# Side-chain edits to a minibinder against a bacterial OB-fold protein

The starting design was a 73-residue minibinder that lay across the strands of a bacterial OB-fold domain-containing protein. All structures and binding effects described here were computed, so each is a prediction and none a measurement.

Target sequence: MADKQLVAAREGFNNLDMDDPRLLGSRCSACGTCYFPAQHLYCQNPDCDSEAFDAVELSNRGRIWSYTSAGYPPPAPYIVTTEPYEPFALAAVELAEEKMIVLGQLAAGVSVDDIRIGDEVELILDTLYEDDDKRYLVWKWQPLAAPASAEDRA

Starting binder sequence: QKKVTFTKEEFLEMEEMSEEEMIDFVEEKMPPSIPRYKDKEGREFDFKIIISLISLAFYLGAEEVEIYPPDNQ

The predicted pose of the binder on its target:
Amino acid sequence: MADKQLVAAREGFNNLDMDDPRLLGSRCSACGTCYFPAQHLYCQNPDCDSEAFDAVELSNRGRIWSYTSAGYPPPAPYIVTTEPYEPFALAAVELAEEKMIVLGQLAAGVSVDDIRIGDEVELILDTLYEDDDKRYLVWKWQPLAAPASAEDRA
Amino acid sequence: QKKVTFTKEEFLEMEEMSEEEMIDFVEEKMPPSIPRYKDKEGREFDFKIIISLISLAFYLGAEEVEIYPPDNQ
């Protein structure tokens, strides 16, 4: 079938490697503090004056630090969303090596009832949409393994 | 998992606040034992991360957001 060009739906946020997906960040050359989205202006570490940054690929595994369930009202007022139909979940994911938090949606089919604070997740790339020539990829976080039971008796 | 609810009206009020006022507002709604997140320099960023999560959800069109904050073990 036709091979469409893969592109990032948000330029500069993720690579295009479906087998080793990564977010694209920056790291202060002086103190090592990492940033996502990438920024090359000034280090926000109060003890650092550097304006020098390296481009880096961030860890593609992390743990859920916090998450939301975002309830949409029924269609009125329907303004920004193209699909008014499904609640979505957002996660703040801790990357242990970088000691940072990154945000992202949970993968399709993941219910907030099936996840817990501290669950391990992996980065995936998913097609947001495509046109005649290109597939536009976004990142999402997917739990690494279905727990033996997702039933939470608490 | 405990959850805290924010309404669109509350979010609109937050957009008129300073960063410091926003943090105080969110802190008052959260459970008192939220664990503190520290970056590699020891700075505490936990409420800023929570505010970012809430803001993104409302920016994406939510009218109400249920947030599950981190817990202390």
């Amino acid at each position: 079938m036709a091979d469409k060009q893969l592109v990032a739906a948000r330029e500069g946020f993720n690579n295009l490697d479906m087998d080793d997906p990564r977010l694209l960040g920056s790291r202060c050359s002086a103190c090592g503090t990492c940033y996502f989205p990438a920024q090359h202006l000034y280090c926000q570490n109060p003890d650092c004056d550097s304006e020098a940054f390296d481009a880096v690929e961030l860890s593609n595994r992390g743990r859920i630090w916090s998450y939301t369930s975002a309830g949409y009202p029924p269609p009125a007022p329907y303004i920004v969303t193209t699909e008014p139909y499904e609640p979505f979940a957002l996660a703040a994911v801790e990357l242990a090596e970088e000691k940072m938090i990154v945000l992202g949606q949970l993968a399709a089919g993941v219910s907030v009832d099936d996840i817990r604070i501290g669950d391990e997740v992996e980065l995936i790339l998913d097609t947001l949409y495509e046109d005649d020539d290109k597939r536009y990829l976004v990142w999402k976080w997917q739990p690494l393994a279905a727990p033996a039971s997702a039933e939470d008796r608490a | 998992q405990k959850k805290v609810t924010f309404t669109k009206e509350e979010f609109l009020e937050m957009e008129e606040m300073s960063e410091e006022e926003m943090i105080d507002f969110v802190e008052e709604k959260m459970p008192p034992s939220i664990p503190r997140y520290k970056d590699k320099e020891g700075r505490e960023f936990d409420f800023k991360i929570i505010i970012s999560l809430i803001s993104l959800a409302f920016y994406l069109g939510a009218e109400e957001v249920e947030i599950y904050p981190p817990d202390n073990q």

The binder's third helix covered a largely hydrophobic surface that included target Trp65, Phe88, Leu90, Ala92, Ile101 and Leu103. Beside it, the binder's second strand made backbone hydrogen bonds along target Ser66 to Gly71. A script chose the edits, making each variant from the best binder so far, here called the working design.

## K40E and I49N

Both edits fell in the third helix, where Lys40 hydrogen-bonded to the backbone of target Gly32 and Ile49 rested against target Trp65 and Ile101. The variant was predicted to bind about as well as the working design and was not kept. Glu40 made no lasting contact, while Asn49 retained both neighbours, suggesting that this position tolerated some polarity.

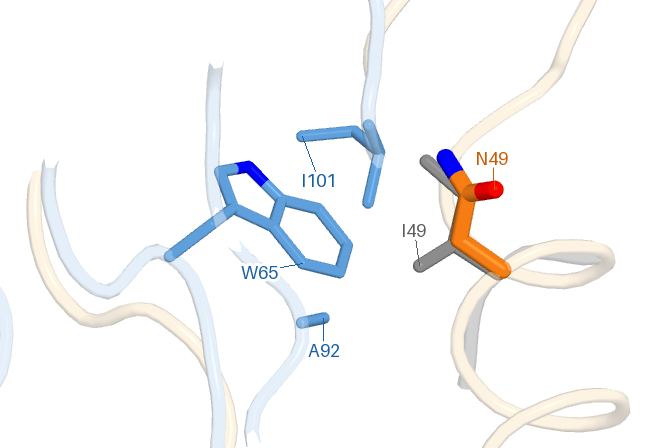
I49N beside target Trp65, Ala92 and Ile101, with the old side chain gray, the new one orange and target residues blue. Dashes in these pictures mark polar contacts in a single prediction; the description keeps to bonds found in a majority of the models.

## I50L and L60R

In the same helix, Ile50 touched target Trp65, and Leu60 touched target Phe88 and Leu90. Following these edits, the binder was expected to bind more tightly, and it became the working design. Leu50 stayed on Trp65, while Arg60 left Leu90, kept Phe88 and hydrogen-bonded to target Gln105. Arginine's aliphatic stem and polar tip may suit this edge of the hydrophobic patch, although neither edit was tested alone.

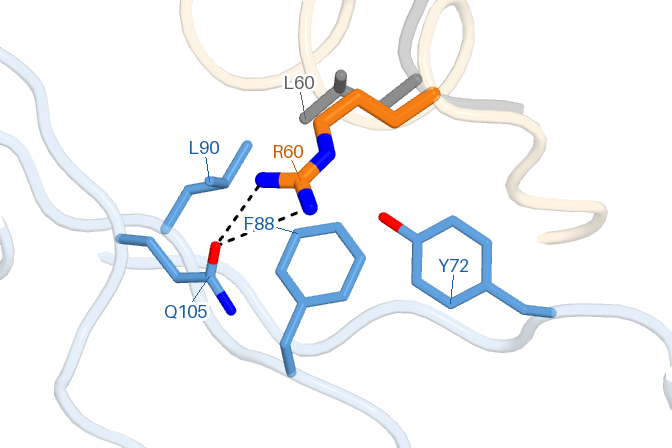
L60R with target Tyr72, Phe88, Leu90 and Gln105.

## K8R, L12E, K40R and I67L

Lys8 and Leu12, in the first helix, had no stable target contact, nor by now did Lys40; Ile67, in the second strand, lay against target Thr68. Predicted affinity improved, and all four edits were carried forward. Arg40 reached target Gly32 and Lys99 and hydrogen-bonded to the backbone of target Glu97. Leu67 remained on Thr68, and Arg8 and Glu12 stayed clear of the target. Arginine's reach may have helped, but its share could not be separated.

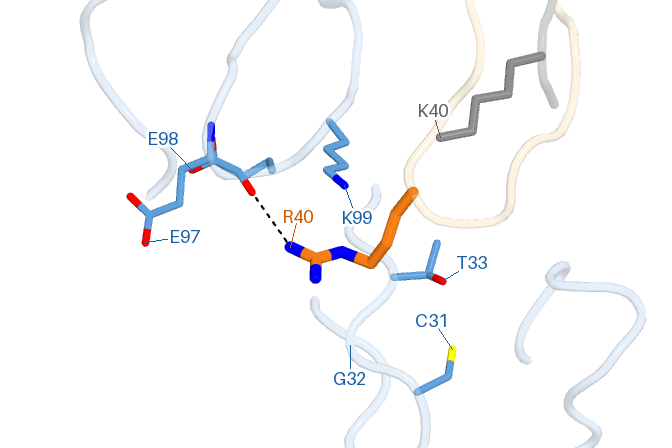
K40R near target Gly32, Glu97 and Lys99, with the old binder laid onto the new pose.

## R40Y, E41L, I49V and Y68L

Besides the contacts of Arg40 and Ile49, these edits involved Glu41, which hydrogen-bonded to target Thr33, and Tyr68, which packed against target Tyr67 while pairing with its backbone. The modelled result was a large regression, and the variant was discarded. No reliable binding arrangement emerged. Losing polar contacts while shrinking two packing side chains may have been too much at once.

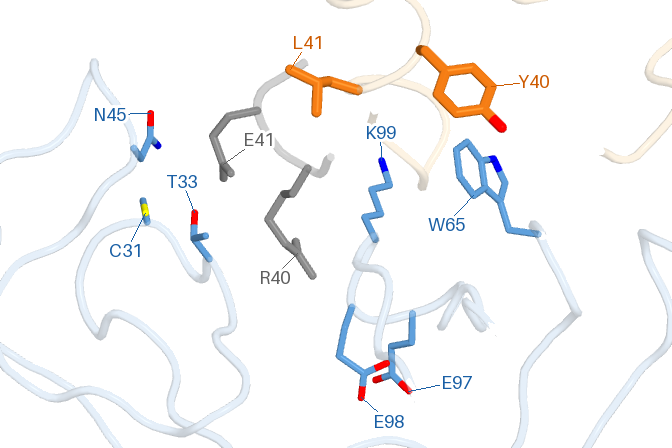
R40Y and E41L near target Thr33, Asn45 and Glu97, with the variant laid onto the earlier pose.

## Q1F, R43H, L53Y and E63F

Terminal Gln1 hydrogen-bonded to target Tyr67 and the backbones of target Ile115 and Ile117. Arg43 touched target Pro46, and loop residue Glu63 touched target Tyr72 and Pro73. Leu53, in the third helix, nestled among target Ser66 to Thr68, Leu90 to Ala92, and Leu103. The outcome was a large predicted loss of binding, and the edits were dropped. The complex could not be modelled confidently; tyrosine may have overfilled the Leu53 site, among other possible causes.

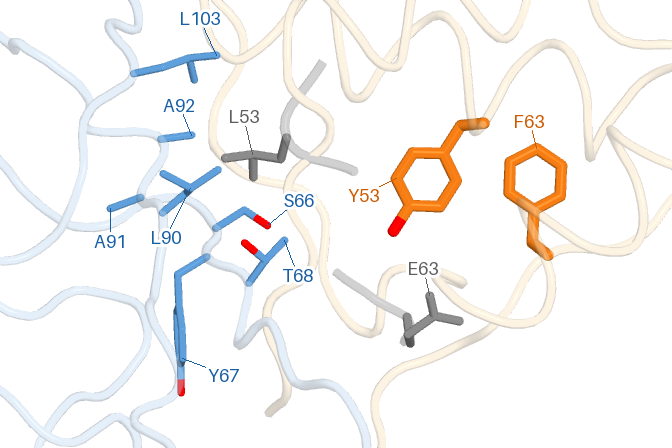
L53Y and E63F, with target residues including Thr68, Leu90 and Leu103, in the variant laid onto the earlier pose.

## G42E

Gly42, in the third helix, had no persistent target contact. For this variant, the computed affinity improved, and the edit was kept. Glu42 made no lasting contact either, but binder Ala57 settled against target Phe88, and binder Tyr37 lost contacts with target Trp65, Glu94 and Lys99. Glutamate favors helices more than glycine does, so the benefit may have come from steadying the binder itself.

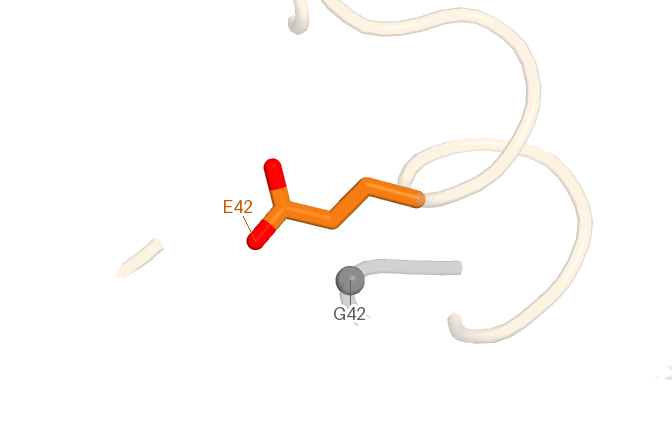
G42E, with the old binder laid onto the new pose and no target residue close enough to draw.

## L50I and P70I

Leu50 and Pro70, the latter just beyond the second strand, both rested on target Trp65. The variant was predicted to bind far more loosely and was rejected. Both isoleucines still touched Trp65, so the contacts did not explain the loss. Proline's rigidity or leucine's better fit to a helix may have mattered.

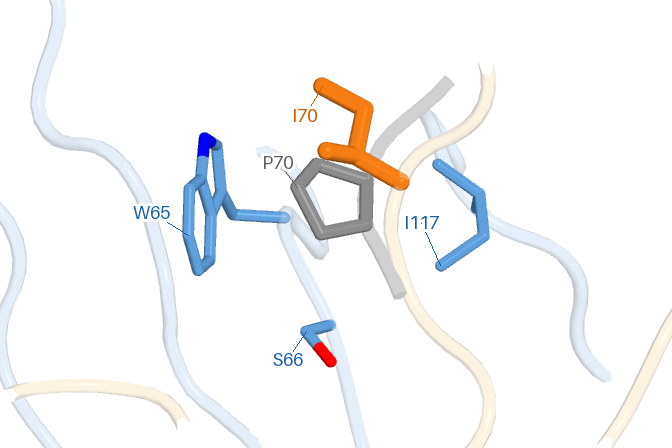
P70I beside target Trp65, Ser66 and Ile117.

## L53M, I54K, R60Q and E66Q

Leu53 occupied its hydrophobic site, Ile54 grazed target Thr68, Arg60 lay on target Phe88, and Glu66 paired with the backbone of target Ser69. After these edits, the binder was expected to bind much less tightly, and none was retained. Its placement became uncertain. A flexible methionine with a charged neighbour may have unsettled the helix's packing.

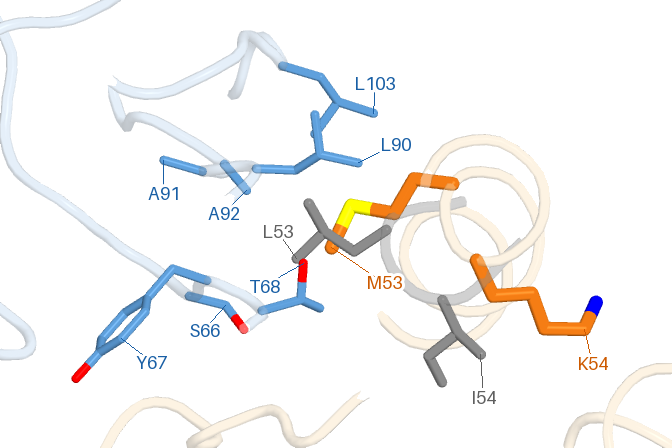
L53M and I54K near target Thr68, Leu90 and Leu103, with the variant laid onto the earlier pose.

## D46M, A57W, A62F and P70V

Asp46 and Pro70 contacted target Trp65, Ala57 contacted target Phe88, and loop residue Ala62 brushed target Ala70 and Tyr72. Predicted affinity fell sharply, so the working design stood. No dependable complex was obtained. Large rings in place of two alanines plausibly crowded the interface, although Pro70 was also lost.

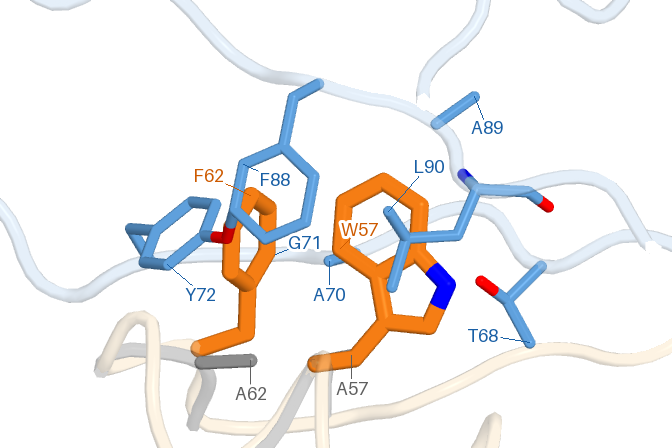
A57W and A62F near target Ala70, Tyr72 and Phe88, with the variant laid onto the earlier pose.

## L67F and P69A

Leu67 packed against target Thr68, while Pro69 only skimmed target Trp65, Ser66 and Ile117. In the models this was a major step back, and the pair was set aside. The variant found no well-defined position on the target. Either extra bulk or a looser backbone could have disturbed the strand pairing.

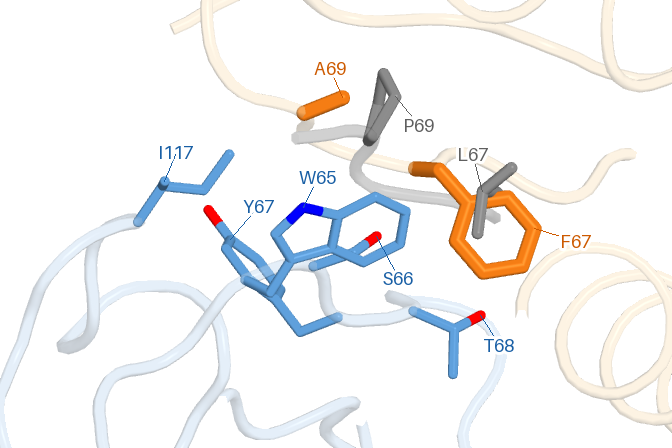
L67F and P69A with target Trp65 to Thr68 and Ile117.

## L53F and V65H

Leu53 sat against target Leu90, Ala92 and Leu103, and Val65, in the second strand, against target Thr68. The predicted outcome was a severe loss of binding, and neither edit was adopted. The binder could not be placed with confidence. Both rings may have been too large for the space between helix, strand and target.

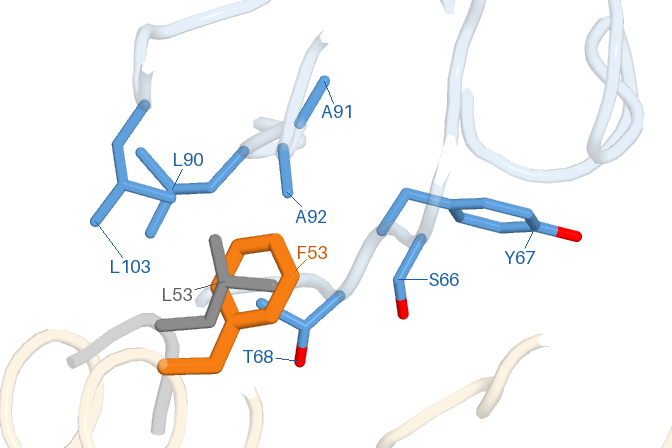
L53F among target Ser66 to Thr68, Leu90 to Ala92, and Leu103.

## E63Q

Glu63, in the loop before the second strand, touched target Pro73. Computed affinity held steady, and the working design was unchanged. Gln63 packed against target Tyr72 and Pro73 and made a backbone hydrogen bond with target Gly71. Neither these additions nor the removal of charge appeared to matter much.

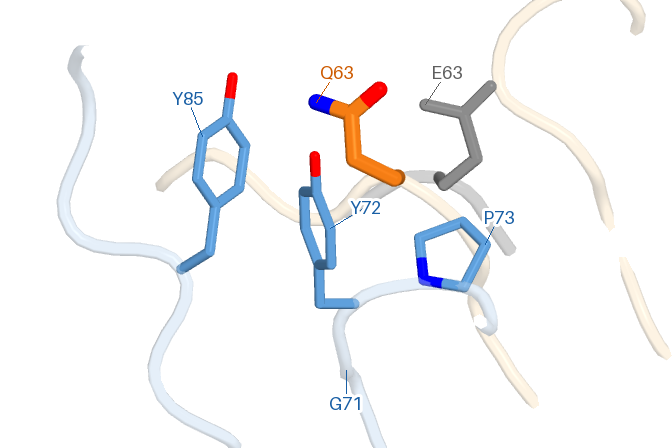
E63Q with target Gly71, Tyr72, Pro73 and Tyr85.

## L53S and G61K

Leu53 filled the centre of the hydrophobic patch, and loop residue Gly61 lightly touched target Tyr72. The variant was predicted to bind far more weakly and was not taken further. Ser53 hydrogen-bonded to target Thr68 but lost leucine's packing, and Lys61 made no lasting contact. One hydrogen bond probably could not replace that buried surface, though losing glycine may also have strained the loop.

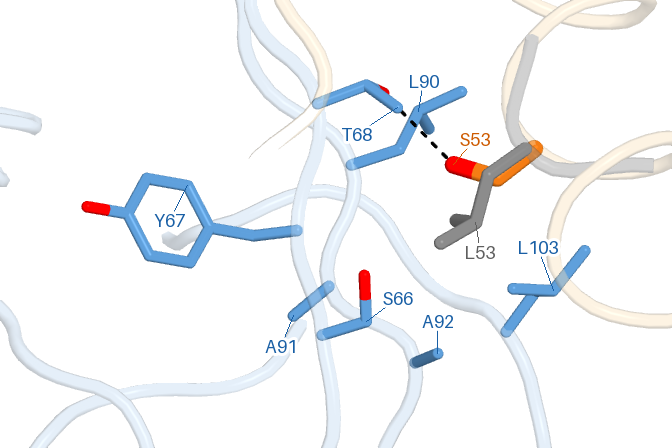
L53S with target residues including Thr68, Leu90, Ala92 and Leu103.

## S33E and E63G

Loop residue Ser33 had no stable target contact, and Glu63 rested on target Pro73. With these edits, tighter binding was expected, and both entered the working design. Glu33 remained off the interface. Gly63 formed a backbone hydrogen bond with target Tyr72, while binder Glu64 lost its bond to target Gly71. Binder Arg8 now packed against target Tyr78, binder Glu12 hydrogen-bonded to it, and binder Arg60 reached target Leu90. Glycine may have let the loop reseat, although a contribution from S33E could not be excluded.

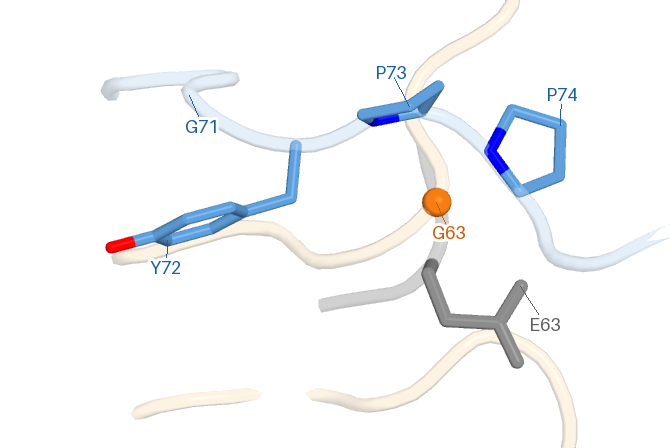
E63G beside target Gly71, Tyr72, Pro73 and Pro74.

## D46Y, L56A, R60L and V65S

Asp46 touched target Trp65, Leu56 target Leu90, and Val65 target Thr68; Arg60 spanned target Phe88, Leu90 and Gln105. Modelled affinity was greatly diminished, and the edits were abandoned. No trustworthy arrangement was found. Shrinking Leu56 and Val65 probably removed packing, and leucine could not make arginine's hydrogen bond.

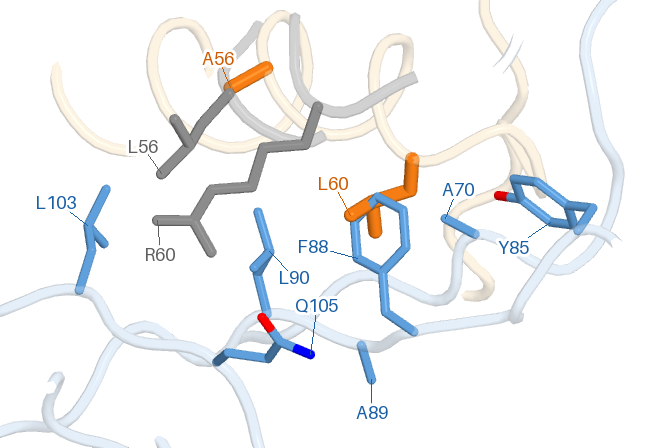
R60L and L56A near target Phe88, Leu90 and Gln105, with the variant laid onto the earlier pose.

## A57G and P69Q

Ala57 lightly touched target Thr68, Phe88 and Leu90, as Pro69 did target Trp65, Ser66 and Ile117. The prediction was a steep decline from the working design, which was retained. The new residues kept most of these glancing contacts, but hydrogen bonds from binder Gln1 to target Ile115 and from binder Glu12 to target Tyr78 disappeared, as did binder Arg60's contact with target Leu90. Both edits free the backbone, which may have loosened the interface at a distance.

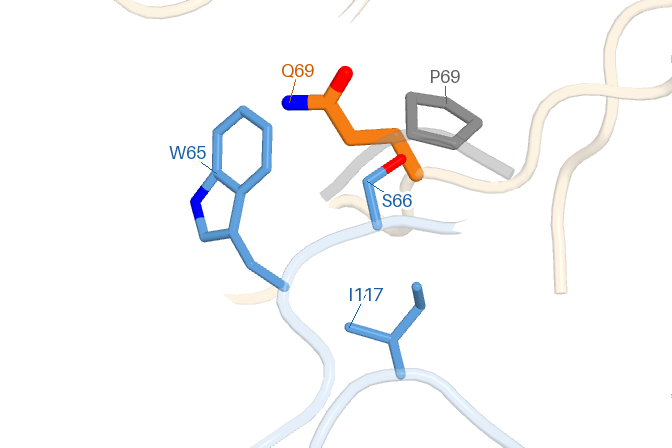
P69Q beside target Trp65, Ser66 and Ile117.

## The final design

The best design carried K8R, L12E, S33E, K40R, G42E, I50L, L60R, E63G and I67L. It was predicted to bind far better than the starting design, with a confidently modelled interface, although Arg40 no longer figured among its contacts.

Final binder sequence: QKKVTFTREEFEEMEEMSEEEMIDFVEEKMPPEIPRYKDREEREFDFKILISLISLAFYRGAGEVELYPPDNQ

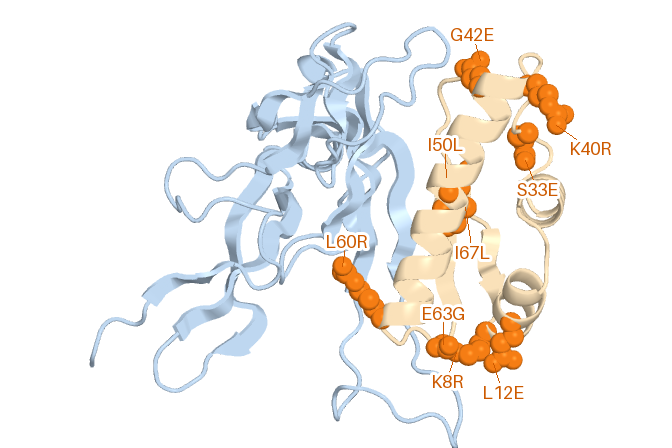
The final complex, with the target pale blue, the binder pale orange and side chains that differ from the start as orange spheres.

## What the predictions favored

The models favored a helix presenting medium-sized aliphatic side chains to the target's strands. Binder Leu53 sat centrally against target Leu90, Ala92 and Leu103, flanked by Leu56 on target Leu90 and by Ile49 and Leu50 on target Trp65. Alongside, binder Glu66 and Tyr68 paired with the backbone of target Ser66 to Ser69, while Val65 and Leu67 covered target Thr68.

At the edges, the predictions favored polar side chains: binder Arg60 at target Phe88 and Gln105, Gln1 at target Tyr67, Ile115 and Ile117, and Arg8 and Glu12 at target Tyr78. Backbone preferences also appeared to count, with helix-forming glutamate at binder position 42 and possibly glycine at 63.

Large predicted losses accompanied every replacement of binder Leu53, Ala57, Val65, Pro69 or Pro70. Each came with other edits, so none was established as the cause. Together they argued against putting rings into tight sites, trading buried carbon for polar groups, or removing the prolines that closed the binder's pairing strand.